The target is heme oxygenase from Alphaproteobacteria: MRTATAAHHDRVDAVFSRADLANRDHYARFLQAQAGAYLPVEAALERAGAARLVPDWEARRRSHRLRADLAALGIAVPDDGADIAFDDDAAVLGGVYVLEGSRLGGAMLARGVPAAFPKSFLTPDQSASWRHLLDLLEHKVIGPAERSSAIESASRVFLLFESNGLRYLRAD

Our starting binder is this nanobody: QLQLVESGGGLVQAGGSLRLSCTASGSSSYMGWFRQGPGKEREFVAVITSNNGSTLYVDSVKGRFTISRDNAKNTLYLQMNSLKSEDTAVYYCAAIYIFPPGEAYWGKGTRVTVSS

Backbone model:
């Protein structure tokens, strides 16, 4: 999964790395870029059965935190909902893979954000295990068709994040 | 694919010093060190940003450990001074991505043992 999507991942990371998370304006735009993809993707995953497929799905949801942080910054949530759908269980798991960040790395990023900034989205509140998610993918996405569906799905989600990153995180 | 290779681990007496190295095949927004002690979860040690060289340390190592990098060699360093038995761990070099927030690539680790 990670190897098959590495090029997409690297492009999106490069776009988001334009943000200096210690700068309030940059941080706000970082959260806007996240919201433009994260919110519609999470909603579409739920509609496609993420709660059934992922045992601790409710603990993995972060949309409420992202909305809270934007509200605390006085920033409107992006209104242009993406039209994204997930047609099978493997596609759902591919999308969930893209939304999940490492708990340890997230805690590090949060330590680098000024204490005065609202950072509920970046701050882990429990150990929704990354390893357990990867194990689930290995057990559920076992055939060539399922793997191809998961990779294609992940790629579509990466492109949506890249598009929103380019929209909000201009190269100045 | 990003590759991370650690070196410099070994056995050292308490109060001693070691310097860890990590050679990377590329770069990311953040590079750093994590460690996993016997029977413990992996924990953050130190990170340095690629854009301005800002550093962040876990409180237990502040003043004793120094993270640095040599951009010409694509090499990350951790200078560890005044080592304590509780510093005994496998030390992992990490490349940490801002997207998805907090995703990380890991090396295979290098073992550090601090004898009392």
């Amino acid at each position: 999964m990670r190897t098959a999507t590495a090029a997409h991942h690297d492009r999106v990371d490069a776009v988001f790395s334009r943000a200096d998370l210690a700068n309030r304006d940059h941080y706000a735009r970082f959260l806007q870029a996240q919201a433009g993809a994260y919110l519609p993707v999470e909603a579409a995953l739920e509609r496609a059965g993420a709660a059934r497929l992922v045992p601790d799905w409710e603990a993995r949801r972060r949309s409420h935190r992202l909305r809270a942080d934007l509200a605390a910054l006085g920033i409107a949530v992006p209104d242009d909902g993406a039209d994204i759908a997930f047609d099978d269980d493997a596609a759902v798991l591919g999308g969930v893979y893209v939304l999940e960040g490492s708990r340890l790395g997230g805690a590090m990023l949060a330590r680098g954000v000024p204490a005065a900034f609202p950072k509920s989205f970046l701050t882990p509140d429990q150990s929704a295990s990354w390893r357990h998610l990867l194990d689930l993918l290995e057990h559920k996405v076992i055939g060539p068709a399922e793997r191809s569906s998961a990779i294609e799905s992940a790629s579509r989600v990466f492109l949506l994040f890249e598009s929103n990153g380019l929209r909000y995180l201009r190269a100045d | 694919q990003l590759q991370l290779v650690e070196s410099g681990g070994g056995l050292v007496q308490a109060g001693g010093s070691l310097r860890l190295s990590c050679t990377a095949s590329g770069s990311s927004s953040y590079m750093g060190w994590f460690r996993q002690g016997p029977g413990k979860e992996r924990e953050f040690v130190a990170v340095i940003t690629s854009n301005n060289g800002s550093t962040l340390y876990v409180d237990s190592v502040k003043g004793r450990f120094t993270i640095s990098r040599d951009n010409a060699k694509n090499t990350l360093y951790l200078q560890m001074n005044s080592l304590k038995s509780e510093d005994t761990a496998v030390y992992y070099c990490a490349a940490i991505y801002i997207f998805p927030p907090g995703e990380a690539y890991w090396g295979k680790g290098t073992r550090v043992t601090v004898s009392s």

Every structure and change in binding here is a computer's prediction, not a laboratory observation.

We begin with p.Ser29Tyr, numbering sequentially along each chain, and predicted affinity goes up. The binder's serine makes a hydrogen bond to target Ser17. Tyrosine reaches further, lying against the target's Ser17, Leu21 and Leu109 and hydrogen bonding to the backbone of Leu21. A ring with a polar tip seems to suit this mix of greasy side chains and exposed backbone. This becomes the running best.

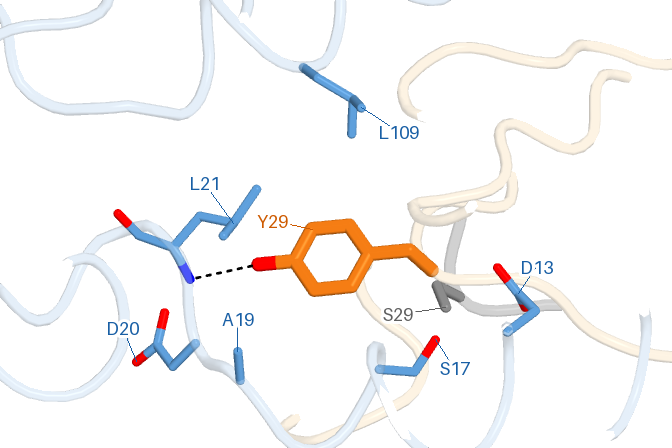
Here is p.Ser29Tyr, old side chain gray and new orange, with target residues including Ser17, Leu21 and Leu109 in blue. Dashes in these pictures mark polar contacts in a single prediction; only those that persist from model to model count as bonds in the text.

If we engineer p.Leu56Ile into this binder, the target is predicted to find it an essentially unchanged partner. Leucine only grazes target Met108, Arg111 and Gly112. Isoleucine settles against the first two, but binder Asn51 loses its hydrogen bond to the backbone of target Ala19. Perhaps the effects cancel. We keep leucine.

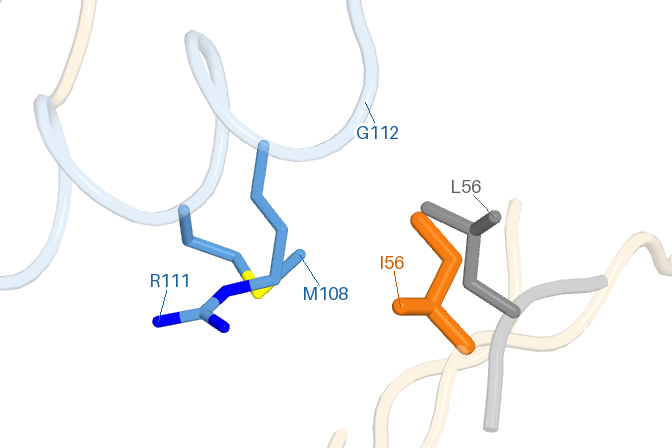
We see p.Leu56Ile beside target Met108, Arg111 and Gly112.

Now take p.Tyr29Phe, whose computed consequence for complex formation is a loss. Without the hydroxyl, the hydrogen bond to target Leu21 goes, and the ring leaves Leu21 and Leu109, keeping only Ser17. That suggests the hydroxyl holds the ring in place in this pose. Tyrosine stays.

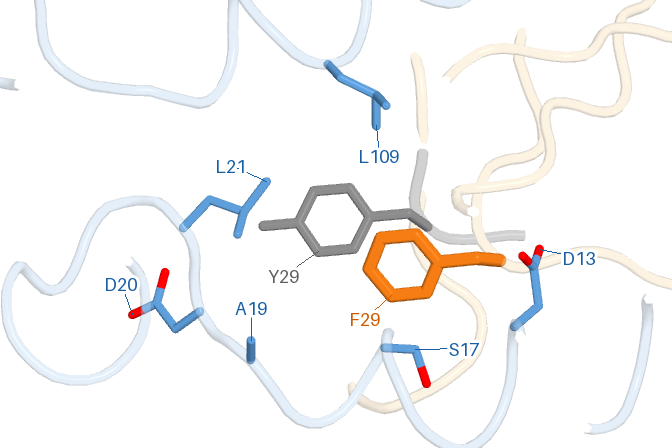
This is p.Tyr29Phe near target Ser17, Leu21 and Leu109.

At the same position, p.Tyr29Asp enters as a large predicted regression from the running best. The complex cannot be placed reliably, so we have no new contacts to read. Aspartate lacks the ring that covers the target's leucines, and its charge may be unwelcome near target Asp13 and Asp20.

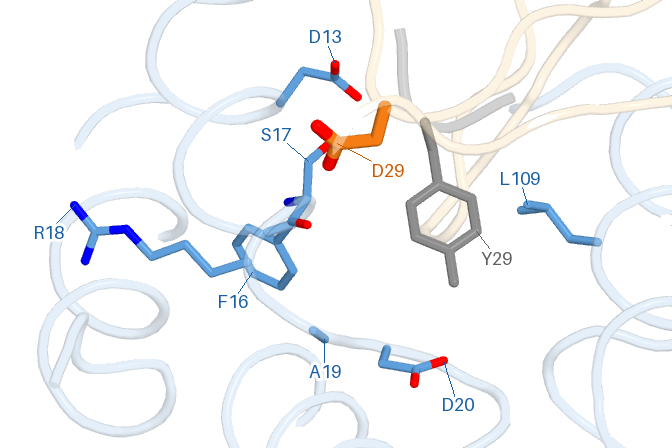
The p.Tyr29Asp variant is laid onto the earlier pose, near target Asp13, Ser17 and Asp20.

The edit p.Leu56Tyr leaves the nanobody a weaker binder in the prediction. The new ring rests on target Gly112, and binder Tyr29 and Tyr30 gain hydrogen bonds to the target's backbone. However, Tyr29 comes off target Ser17, binder Ile96 comes off target Leu109, and binder Asn51 loses its bond to target Ala19. The extra bulk may disturb more than it adds.

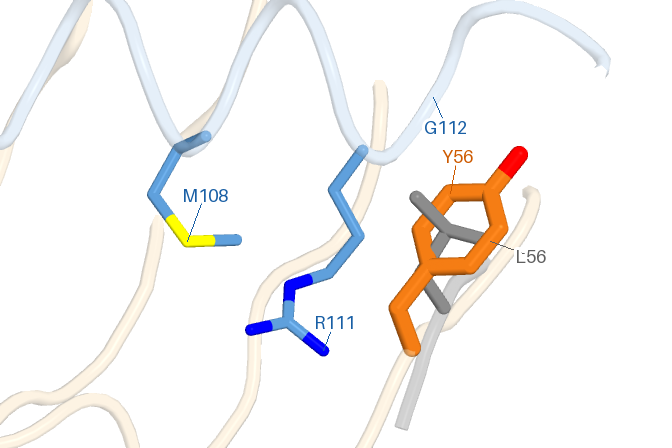
Target Met108, Arg111 and Gly112 appear with p.Leu56Tyr.

Predicted affinity for the p.Tyr30Phe variant goes down. Phenylalanine keeps the tyrosine's contacts with target Met108 and Leu109 and even adds Gly112, while binder Pro100 parts from target Glu100. These contacts don't readily explain the drop. The running best still carries only p.Ser29Tyr.

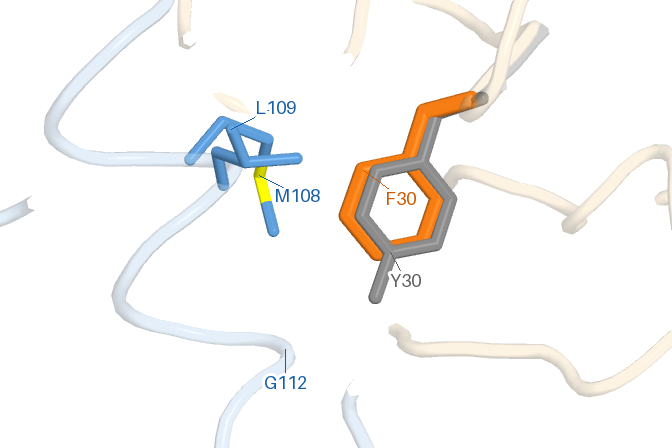
Here p.Tyr30Phe sits by target Met108, Leu109 and Gly112.

Put in p.Pro101Ala, and the target is expected to find much the same partner. Proline leans on target Phe121 and Leu122, whereas alanine merely brushes the target's Gly101, Leu109 and Leu122. Apparently the proline's packing is worth little, though the edit is not carried forward.

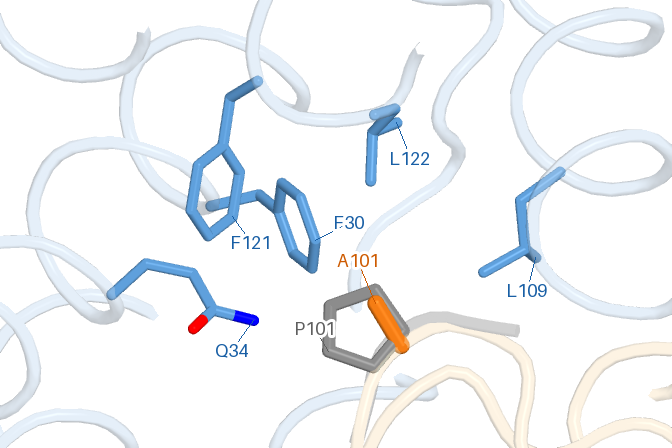
We see p.Pro101Ala with target Leu109, Phe121 and Leu122.

The next round brings p.Thr49Asn/p.Pro101Gln, and the modelled consequence for the complex is a gain. Threonine has no stable contact, but asparagine lies against target Ser17 and hydrogen bonds to its backbone, a job amides do well. Glutamine gives up the proline's packing and just skims target Trp130. The pose shifts too, moving binder Tyr29 from target Leu21 and Leu109 onto Asp13 and Ala14. We can't divide the credit between the edits, and both join the running best.

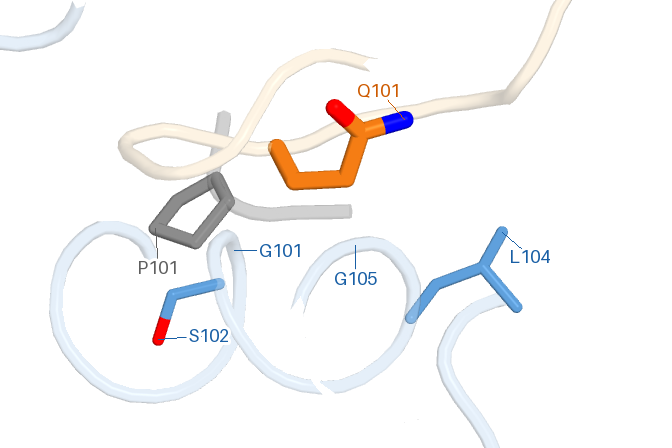
Here is p.Pro101Gln near target Gly101, Ser102 and Gly105, with the old binder laid onto the new pose.

Against that running best, p.Asn49Gln/p.Ile98Tyr registers as a large predicted regression. The longer amide at 49 loses hold of target Ser17. At 98, tyrosine keeps the backbone hydrogen bond to target Asp13 and the contacts with Phe16 and Ser17, but loses target Phe30 as the pose moves. It may be too bulky for the isoleucine's niche, though either edit could be responsible.

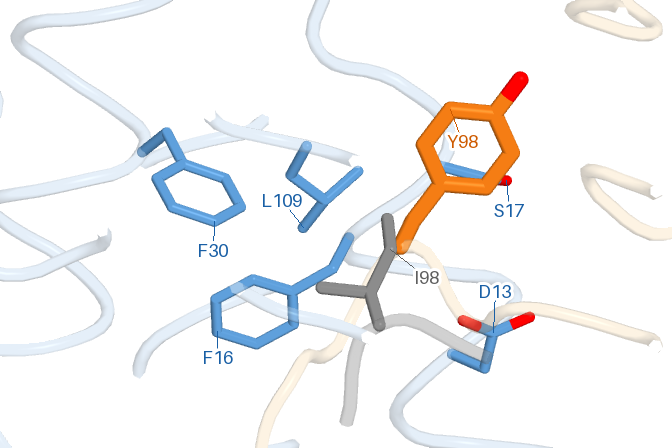
This view shows p.Ile98Tyr among target Asp13, Phe16, Ser17 and Phe30.

With p.Tyr29Val, the nanobody is modelled as a far weaker binder. Valine touches the same target residues as tyrosine, Asp13, Ala14 and Ser17, yet the pose changes. Binder Phe44 and Val47 move from target Gly112 and Leu109 onto Met108. A small branched side chain may not support the same seating as the ring.

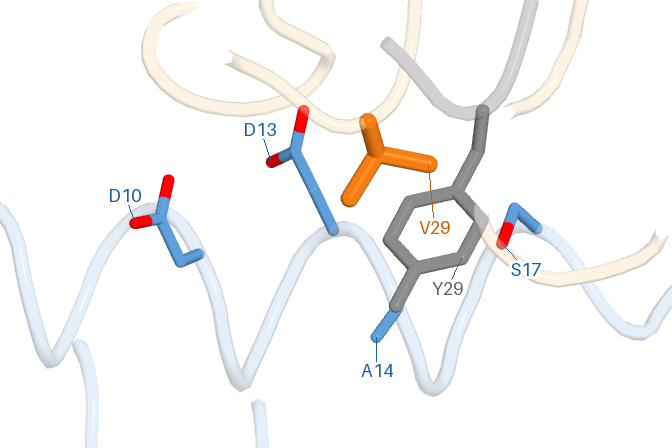
Target Asp13, Ala14 and Ser17 are drawn around p.Tyr29Val.

For p.Tyr29Trp, predicted affinity goes down sharply. Tryptophan also meets target Asp13, Ala14 and Ser17, while binder Phe44 and Val47 again lose target Gly112 and Leu109. The local contacts don't account for so large a fall, but an aromatic ring alone is evidently not enough.

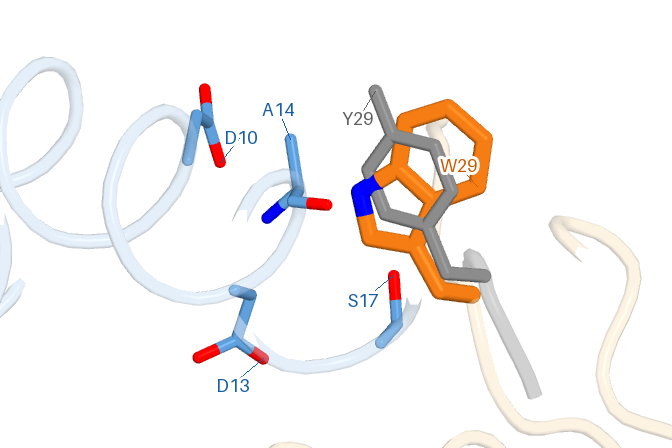
Here is p.Tyr29Trp beside target Asp13, Ala14 and Ser17.

If p.Phe99Tyr is built in, the target is predicted to find a far looser partner. Phenylalanine nestles among target Val12, Ser102, Phe158 and Phe161. Tyrosine keeps Val12 and the backbone bond to target Asp13, but in a shifted pose it trades the others for the target's Phe16, Phe30 and Leu109. The likely lesson is that this largely hydrophobic pocket has no place for a hydroxyl.

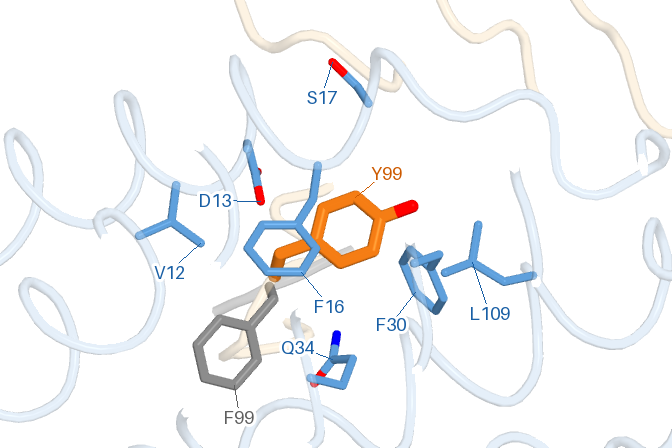
We see p.Phe99Tyr with target Val12, Asp13, Phe16, Phe30 and Leu109.

For p.Tyr29Asp/p.Ser54Arg, the computed effect on complex formation is a heavy loss. In the running best, Tyr29 rests on target Asp13, Ala14 and Ser17, and binder Ser54 on target Asp20. Arginine might in principle pair with Asp20, but no trustworthy arrangement emerges. Aspartate at 29 is the natural suspect, given its result alone, and the arginine's own effect remains unknown.

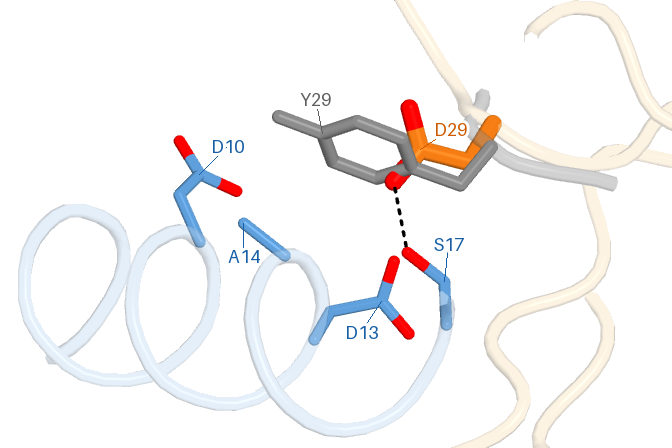
This is p.Tyr29Asp with target Asp10, Asp13, Ala14 and Ser17.

Next, p.Asn51Ala/p.Gln101Phe comes in as a predicted regression from the running best. Alanine still touches target Ser17 but cannot make the asparagine's hydrogen bonds to that residue and to the backbone of target Ala14. Phenylalanine finds target Arg62 and Phe121, and the pose shifts, with binder Tyr30 leaving target Leu109. The lost bonds may outweigh the new packing, but the edits aren't separated.

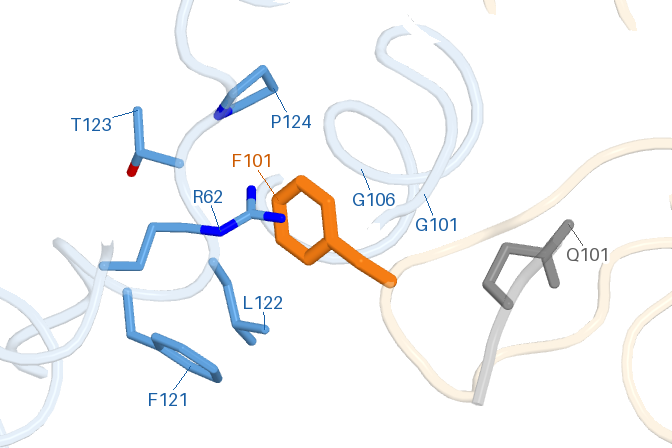
The old binder is laid onto the new pose to show p.Gln101Phe near target Arg62 and Phe121.

The edit p.Asn49His leaves us a binder predicted to be about equally good. Histidine drops the asparagine's hydrogen bond to target Ser17 and finds no lasting partner. Meanwhile the pose moves and binder Tyr29 returns to target Leu21 and Leu109, which may compensate. So the bond from 49 looks dispensable, although we keep asparagine.

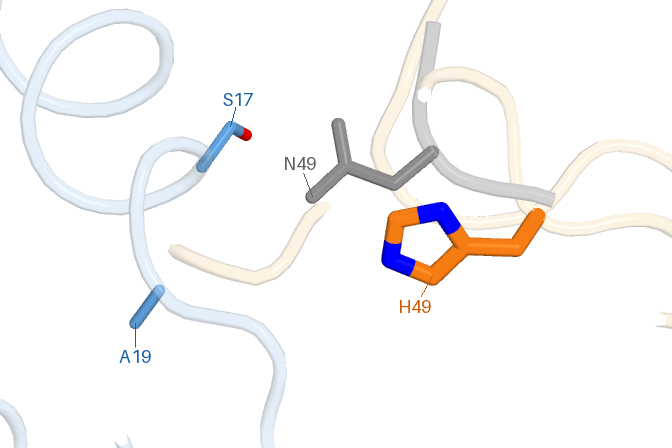
Target Ser17 and Ala19 accompany p.Asn49His.

Predicted affinity for p.Asn51Ala/p.Leu56Tyr falls steeply. This removes the amide that bonds to target Ala14 and Ser17, and puts a bulky ring where leucine now fits against target Leu21, Ala22 and Gly112. There is no dependable structure to inspect, though each edit also appears in an earlier round with an unfavorable prediction.

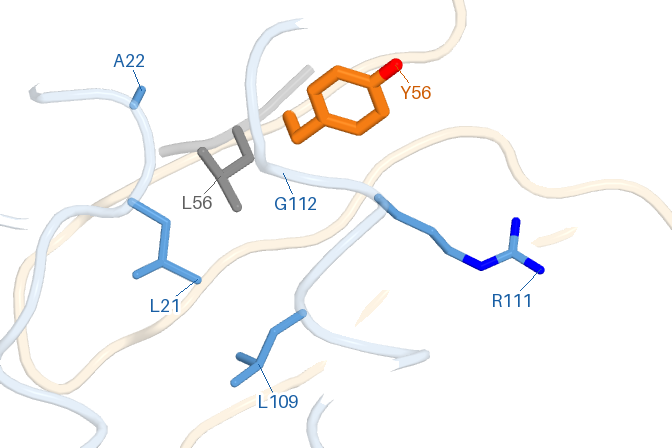
Here p.Leu56Tyr is shown with target Leu21, Ala22 and Gly112.

Engineer in p.Pro100Gly, and the target is expected to find a far tighter partner. Proline makes only glancing contact with target His9 and Gly101. Glycine uses its backbone to hydrogen bond with target Arg2 and with the backbone of Gly101. Next door, binder Gln101 now presses against target Gly101 and Trp130 and bonds to the backbone of target Tyr97, although binder Tyr105 loses its bond to Arg2. Proline restricts the chain and has no amide hydrogen to donate, so glycine plausibly lets the loop settle in and use its backbone. This becomes the running best.

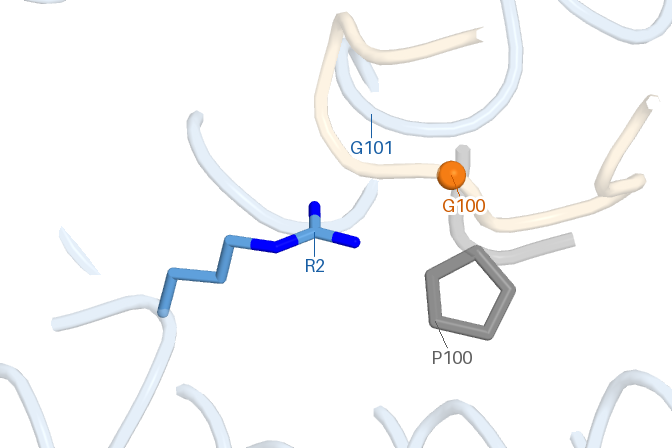
We see p.Pro100Gly by target Arg2 and Gly101, with the old binder laid onto the new pose.

With p.Tyr30Val/p.Glu103Leu, the predicted consequence for the complex is a large loss. Valine gives up the tyrosine's packing against target Ser17 and Leu109 and its hydrogen bond to the backbone of Ala19. Leucine, being uncharged, forfeits the glutamate's salt bridge to target Arg2 and scarcely reaches target Leu104. Either loss could matter, and neither edit is kept.

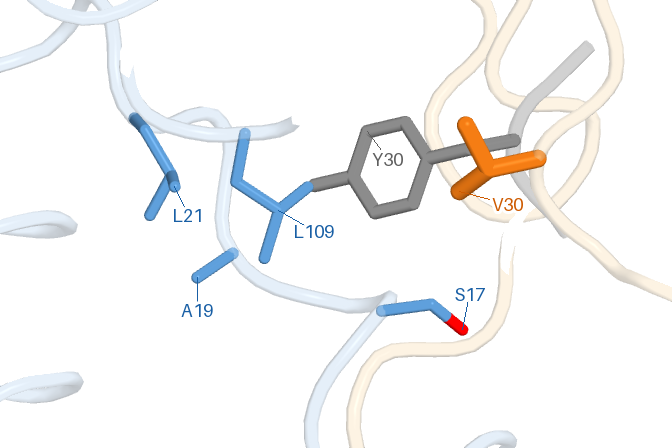
This is p.Tyr30Val near target Ser17, Ala19 and Leu109.

The best of this ranked series carries p.Ser29Tyr/p.Thr49Asn/p.Pro100Gly/p.Pro101Gln. Its interface is modelled with confidence, and it is predicted to bind far better than the start: QLQLVESGGGLVQAGGSLRLSCTASGSSYYMGWFRQGPGKEREFVAVINSNNGSTLYVDSVKGRFTISRDNAKNTLYLQMNSLKSEDTAVYYCAAIYIFGQGEAYWGKGTRVTVSS

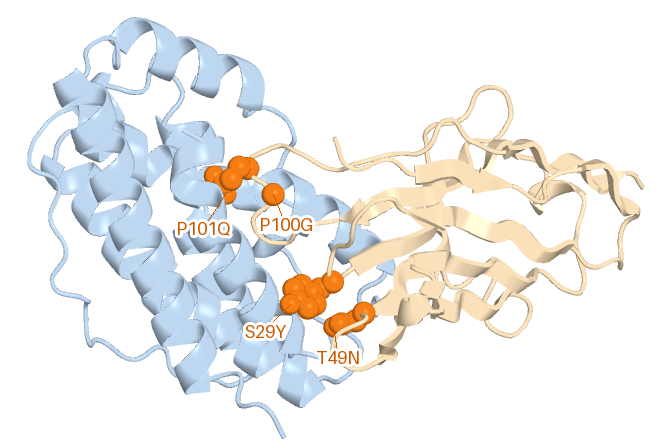
The whole final complex has the target in pale blue, the binder in pale orange and the side chains that differ from the start as orange spheres.

So what does this target want? The predictions favor a binder loop that begins hydrophobic and continues flexible and polar. Ile98 lies on target Phe16 and Phe30, and Phe99 sits among target Val12, Phe158 and Phe161. The binder's Gly100 then offers its backbone for hydrogen bonds, its Gln101 reaches target Tyr97 and Trp130, and its acidic Glu103 pairs with target Arg2.

Around target Ser17, they favor tyrosines at binder positions 29 and 30, each preferred to phenylalanine. Asparagines at 49 and 51 bond to the target's backbone, though histidine does about as well at 49. Position 56 suits a medium aliphatic side chain, leucine or isoleucine.

They disfavor every tested alternative to tyrosine at 29, a hydroxyl on the ring at 99, tyrosine at 56 and proline at 100. Enlarging Ile98, trimming Asn51 and neutralizing Glu103 also look unpromising for the binder, though that evidence comes only from paired edits.